The binder, a nanobody, covers a largely helical surface of an AraC family transcriptional regulator from Pseudomonadota, where nonpolar side chains lie among charged ones.

Target: MNSPPRDGVLQVSPLLRELIAQLATLAPEGEETKRHALLRALFLEELSLQPQLALHLPWPMEARMADICRQLVITPADDRGIEIWADSLSISAKTFQRHFTQQTGITFGQWKQRLRLLSSIPLLLAGNSIIHAAFESGYESHSAYSVAFKKLFGVSPSRFTL

Starting nanobody, numbered sequentially: QVQLVESGGGSVQAGGSLRLSCAASGRTSSLKAMAWFRQAPGKERENVAVINLLLGFAYYAESVKGRFTISRDNAKNTVYLQMNSLKPEDTAVYYCAASDRTLRDRDDLSEYDYWGQGTQVTVSS

Folding the sequences together gives this model.
């Protein structure tokens, strides 16, 4: 359940990381190639079968914080800040952030950002525009989304558009 | 437009099982979440289970956790609700719902753009 955080930018399983890289280098024109279709299908299957493992999002060990994470993965566009979640546990935002970081190795904001960016890849692969994927993932602008996406995945979101 | 058609409802004795199906048709590629709601007579419609179609995560109301399982068959655009260890309190009309939007609040009925007509589940003691 709770894995130690990895150094570096990309926080996904090795298989999912390689699938992202392969999908990013393919540029289907007209009909999708057989190889691209199989890679896309495997990517979606890996997400559906083992979503917590595939995302490599470190879960907090404390049950109440883990439950917050379970709720957020259903509603990735939820924009409630740390103060609201800390209040639901009857602790200060400072205490929440300290415990969350101690247990996961990243801040609560960083955790939510990774979830949103990972959620955006299926949108891009389904043919949504970069602007649409950005807004559906809770970003205010195309440029903010693209910068964050590239920082996390090492490639721009344009490499995923059909 | 997306159309949702539920099936699999019926009557069962307490402790029994039923499996509901929700077949989606039309422009289903835009869907980002699907859910089951239920409404008992005289009560408000309530969320039972949700599946995030983007990432595959599932969530359950506390009253059904451990007894109900939501799952999907992407090839058939169908979502299932496996209901085990049924209790008389589970008696309700069960509705399939779907959203074109990434959810912000799983319990907010207005976030679900499409609804089925419902299927009756009756659990006798």
């Amino acid at each position: 359940m709770n894995s130690p955080p990895r150094d570096g930018v990309l926080q996904v399983s090795p298989l999912l990381r390689e699938l992202i890289a392969q999908l990013a280098t393919l540029a289907p024109e007209g009909e999708e190639t057989k190889r691209h279709a199989l890679l896309r299908a495997l990517f979606l299957e890996e997400l559906s079968l083992q979503p917590q493992l595939a995302l490599h999002l470190p879960w907090p060990m404390e049950a109440r914080m883990a439950d917050i994470c379970r709720q957020l993965v259903i509603t990735p566009a939820d924009d409630r800040g740390i103060e609201i979640w800390a209040d639901s546990l009857s602790i200060s935002a400072k205490t929440f952030q300290r415990h969350f970081t101690q247990q996961t190795g990243i801040t609560f904001g960083q955790w939510k950002q990774r979830l949103r960016l990972l959620s955006s890849i299926p949108l891009l692969l389904a043919g949504n525009s970069i602007i649409h994927a950005a807004f559906e993932s809770g970003y205010e602008s195309h440029s903010a989304y693209s910068v964050a996406f590239k920082k996390l995945f090492g490639v721009s979101p344009s490499r995923f558009t059909l | 437009q997306v159309q949702l058609v539920e099936s699999g409802g019926g009557s069962v004795q307490a402790g029994g099982s039923l499996r509901l199906s929700c077949a989606a048709s039309g422009r289903t590629s835009s869907l980002k979440a699907m859910a089951w709601f239920r409404q008992a007579p005289g009560k408000e419609r309530e969320n039972v289970a949700v599946i995030n179609l983007l990432l595959g995560f599932a969530y359950y109301a506390e009253s059904v956790k451990g007894r109900f399982t939501i799952s999907r068959d992407n090839a058939k655009n169908t979502v299932y609700l496996q209901m085990n260890s049924l209790k008389p309190e589970d008696t309700a009309v069960y509705y399939c719902a779907a959203s074109d939007r990434t959810l912000r609040d799983r319990d907010d009925l207005s976030e679900y753009d499409y609804w089925g007509q419902g299927t009756q589940v009756t659990v006798s003691s």

The structures and binding effects, however plausible, are only computed predictions.

Problem: Does Y59F+L103N increase predicted binding, decrease it, or leave it unchanged?

Solution: It decreases sharply. In the starting design, Y59 in CDR2 rests on target Q71 and I74, and L103 in CDR3 on target T75. The mutant cannot be placed reliably, so neither mutation can be singled out.

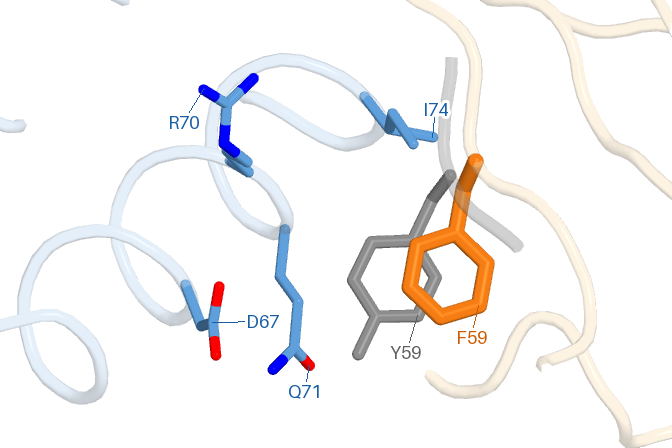
Y59F near target Q71 and I74, with the old side chain gray, the new orange and target residues blue. These views use one predicted model apiece and draw its polar contacts as dashes; the description keeps to bonds found in a majority of the models.

Problem: Does K32L+T102S make the nanobody stick better in the model?

Solution: Yes, and this becomes the parent sequence. In CDR1, position 32 trades target L123 and E136 for P122, a nonpolar partner suited to leucine. Position 102 in CDR3 loses its hydrogen bonds to target E136 and keeps only A77. Better nonpolar packing may outweigh that loss, but the mutations are not separated.

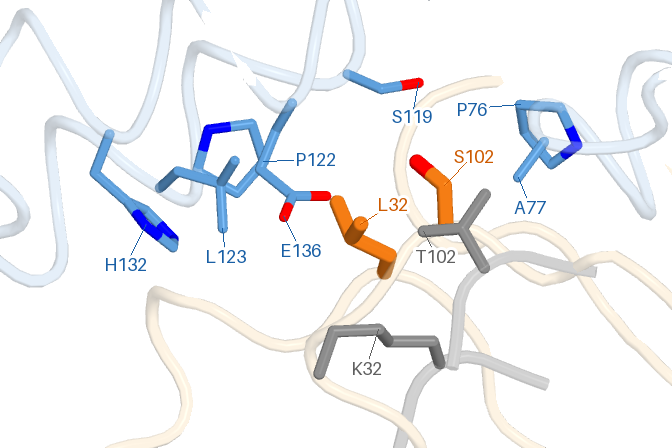
K32L+T102S near target A77, P122, L123 and E136.

Problem: What is the predicted verdict on R104T: tighter, looser, or the same?

Solution: Much looser. Threonine preserves this CDR3 position's contact with target A77 but loses arginine's salt bridge to D79. A long, positive side chain appears valuable here.

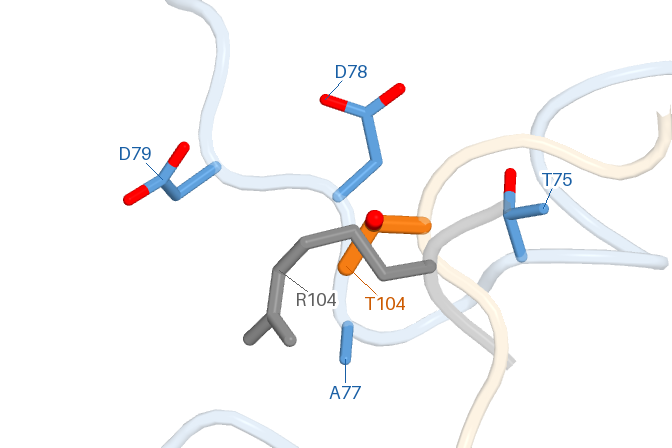
R104T near target A77 and D79.

Problem: Is L54F expected to harm or help the complex?

Solution: It helps, and joins the parent sequence. Leucine in CDR2 touches target L47, L118 and P122; phenylalanine reaches F43, L47, I121 and P122. The larger ring probably fills this hydrophobic patch more fully.

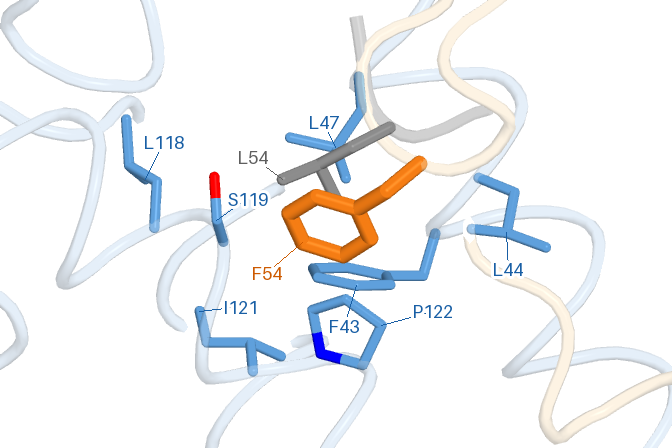
L54F among target F43, L47, I121 and P122.

Problem: Which way does F57I+S102I shift predicted affinity?

Solution: Upward, and both are carried forward. Position 57 in CDR2 exchanges target P51 for R70 while keeping W59 and V73. Where serine only grazed the target, I102 lies against its P76, L123, E136 and S137, with a backbone hydrogen bond to E136. That fuller fit may matter, though the binder also shifts and neither mutation is tested alone.

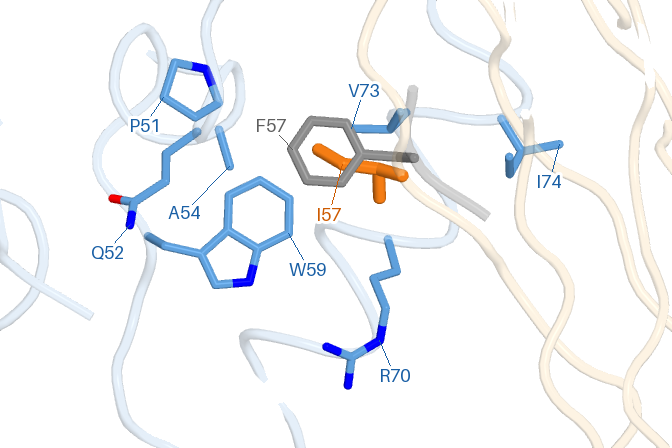
F57I near target P51, W59, R70 and V73.

Problem: Is V50F+I102N predicted to bind better than the parent sequence, worse, or the same?

Solution: Far worse. Position 50 in CDR2 still touches target I74 despite its added bulk. N102 keeps target P76 and hydrogen-bonds to the S119 backbone, but loses L123, E136 and S137. The binder moves, perhaps from crowding at 50, lost packing at 102, or both.

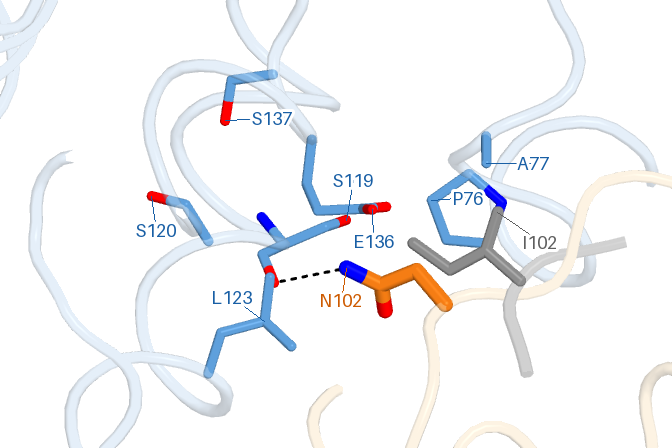
I102N near target P76, S119, L123 and E136.

Problem: With Y59M, is computed binding increased, decreased, or unchanged?

Solution: Essentially unchanged, so tyrosine stays. Methionine keeps target R70 and Q71 and adds I74, while framework K65 loses its salt bridge to target D67. An aromatic ring seems dispensable here.

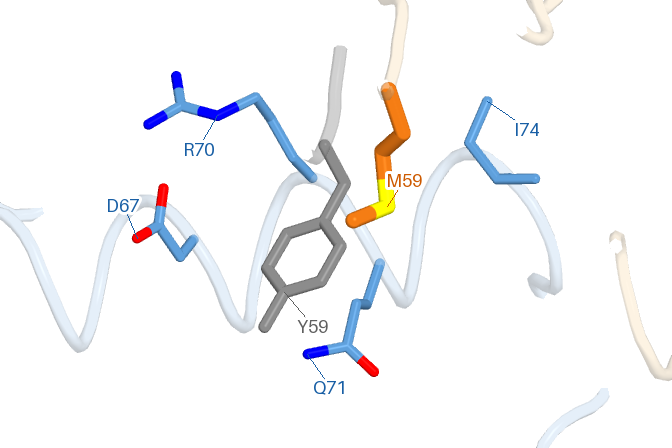
Y59M near target R70, Q71 and I74.

Problem: Would you expect V50F+I102P to strengthen the nanobody's hold?

Solution: No, predicted binding is much weaker. F50 again meets target I74, and the binder shifts. Proline retains target L123 and E136 but loses P76, S137 and the backbone hydrogen bond; it has no amide hydrogen to donate. V50F is common to this mutant and V50F+I102N, making it suspect without proving it responsible.

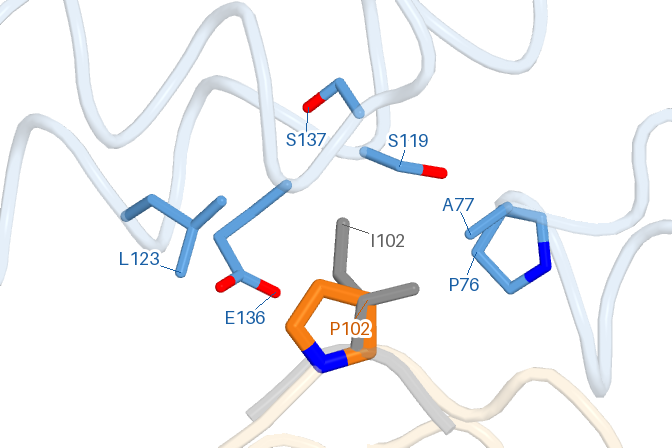
I102P near target P76, L123 and E136.

Problem: Does V50R+R104K give tighter, looser, or the same modelled binding?

Solution: Far looser. R50 puts a charge against the target's nonpolar I74. In the parent sequence, R104 now hydrogen-bonds to the backbone of target E136; lysine instead touches A77 and pairs with D79 as the binder shifts. That salt bridge is not enough to rescue the pair.

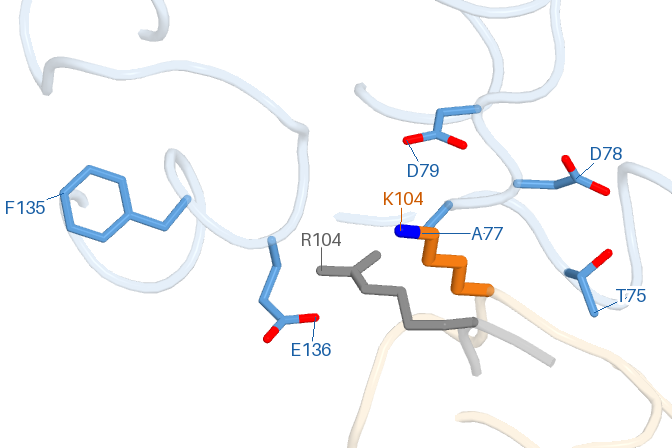
R104K near target A77, D79 and E136.

Problem: Is N52S+A58T harmful or helpful in the prediction?

Solution: Harmful. N52 in CDR2 nestles against target V73 and hydrogen-bonds to its backbone, whereas the shorter serine barely reaches it. Position 58 only brushes the target with either side chain, so the lost bond is the likelier cause.

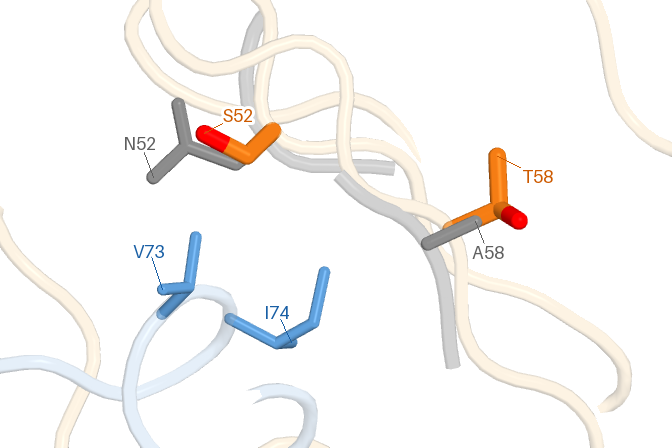
N52S+A58T near target V73 and I74.

Problem: In which direction should D105E move affinity?

Solution: Neither; predicted affinity holds steady, and aspartate stays. Both acids merely skim target T75 from CDR3, so the extra length apparently offers little.

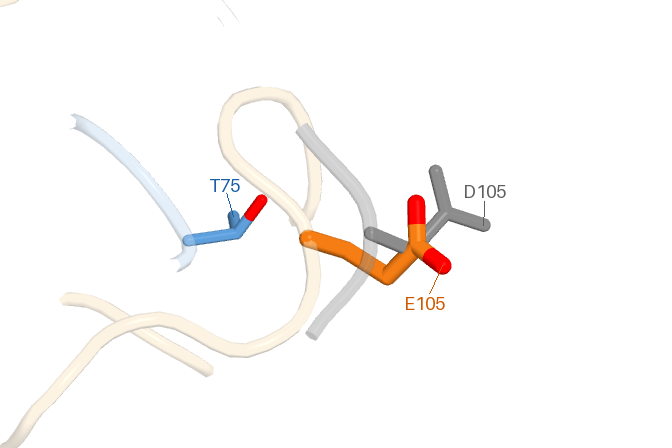
D105E beside target T75.

Problem: How does L32Y+I57R compare with the parent sequence in computed binding?

Solution: Much worse. Y32 keeps target P122 and gains a hydrogen bond to S119, but gives up L123. R57 keeps target W59 and V73 but loses R70, possibly through charge repulsion. The binder shifts, and its I102 loses the hydrogen bond to target E136. Either mutation could be responsible.

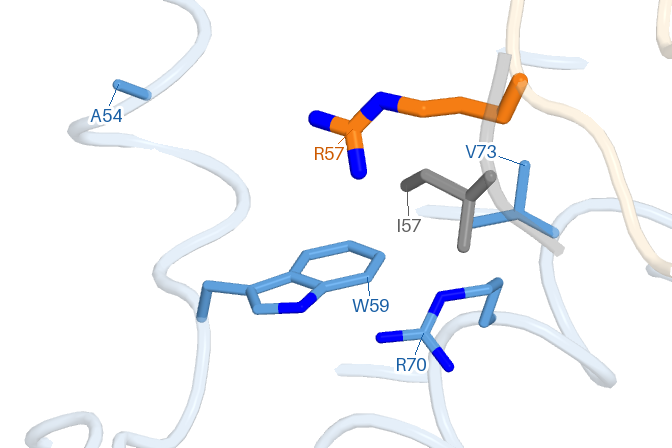
I57R near target W59, R70 and V73.

Problem: How would you classify the effect of F54S on predicted binding?

Solution: Decreased. The ring sits against target L47, I121 and P122, while small, polar serine hardly touches the patch. This supports the inference that position 54 needs hydrophobic bulk.

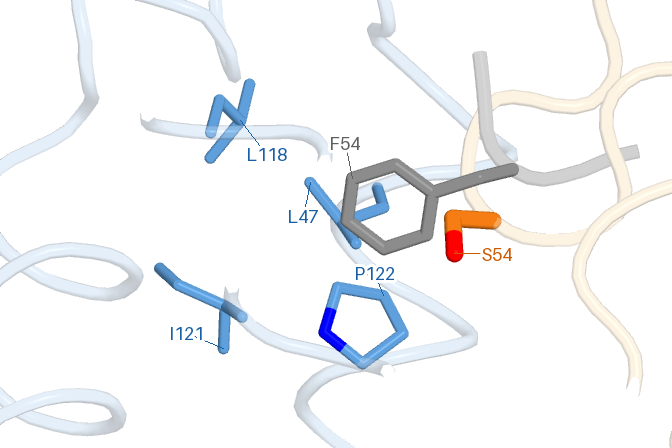
F54S near target L47, I121 and P122.

Problem: Does V50I+F54L improve the modelled grip on the target?

Solution: No, it weakens it. I50 touches target I74 just as valine does, while L54 keeps L47 and P122 but loses I121. Undoing L54F plausibly explains the drop, leaving the effect of V50I uncertain.

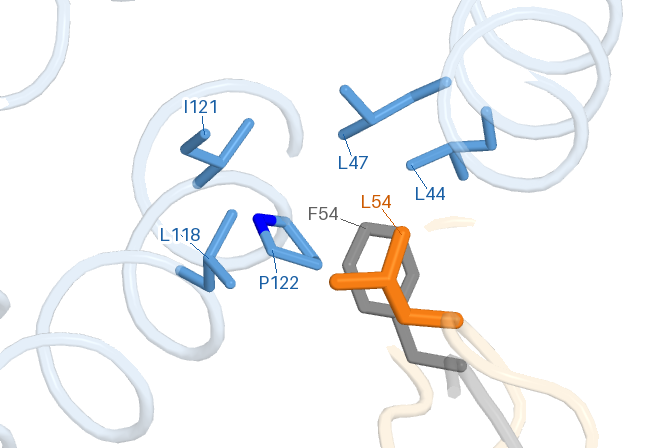
F54L near target L47, I121 and P122.

Problem: Tighter, looser, or the same: what is predicted for D113N?

Solution: About the same, and it is not adopted. Neither side chain at this CDR3 position makes lasting contact with the target. New contacts from binder S29 to target E32 and R40 bring no evident gain.

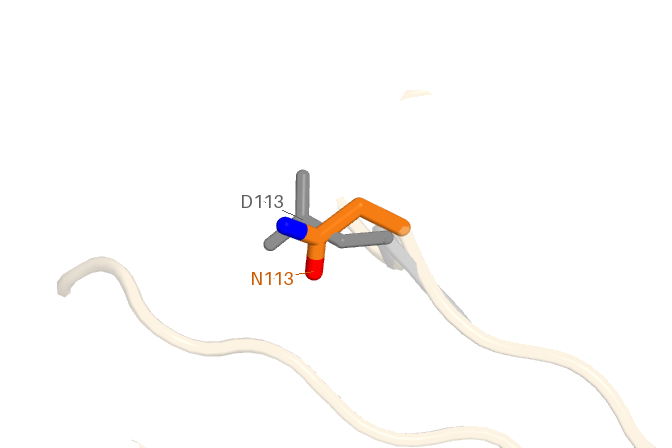
D113N, with the old binder laid onto the new pose and no target residue close enough to draw.

Problem: Is D100P+D107N likely to help or harm the complex?

Solution: Neither; predicted binding scarcely changes, and the parent sequence stands. Neither CDR3 aspartate engages the target steadily. P100 only grazes target L123 and N107 remains free, so these charges seem to matter little.

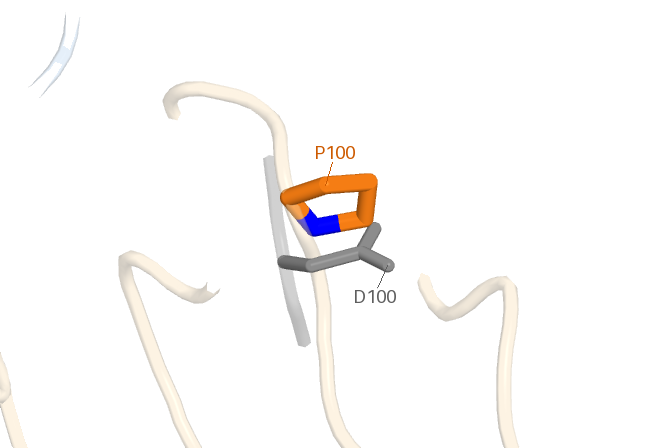
D100P, with no target residue close enough to draw.

The best design carries K32L+L54F+F57I+T102I and is predicted to bind far better than the start, with a confidently modelled interface.

Final sequence: QVQLVESGGGSVQAGGSLRLSCAASGRTSSLLAMAWFRQAPGKERENVAVINLFLGIAYYAESVKGRFTISRDNAKNTVYLQMNSLKPEDTAVYYCAASDRILRDRDDLSEYDYWGQGTQVTVSS

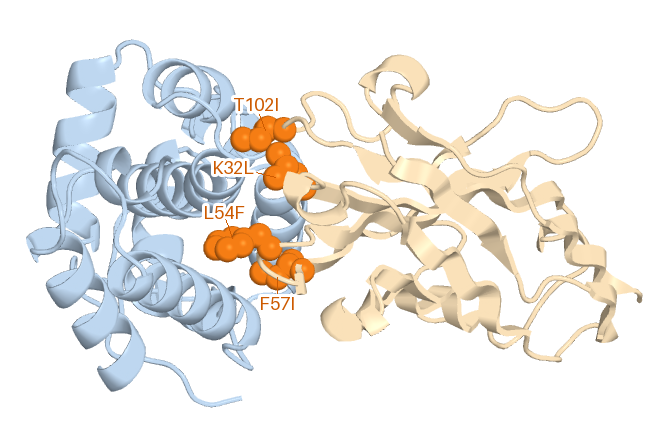
The final complex, with the target pale blue, the binder pale orange and side chains that differ from the start as orange spheres.

For this target, the predictions favor nonpolar packing supported by hydrogen bonds. The clearest preferences are phenylalanine at binder position 54, against target L47, I121 and P122, and arginine at 104, which ends up bonded to the target's E136 backbone.

Paired mutations suggest, less firmly, leucine at 32 against target P122 and L123, isoleucine at 57 against target W59, R70 and V73, and isoleucine at 102 against target P76, L123, E136 and S137. They also favor keeping a small valine at 50 beside target I74, and asparagine at 52 for the target's V73 backbone. Binder position 59 accepts tyrosine or methionine, and the mutations tried at 100, 105, 107 and 113 matter little.

The predictions argue against shrinking binder position 54 or placing threonine at 104. With less certainty, they discourage bulk or charge at 50, tyrosine at 32, arginine at 57, and asparagine or proline at 102.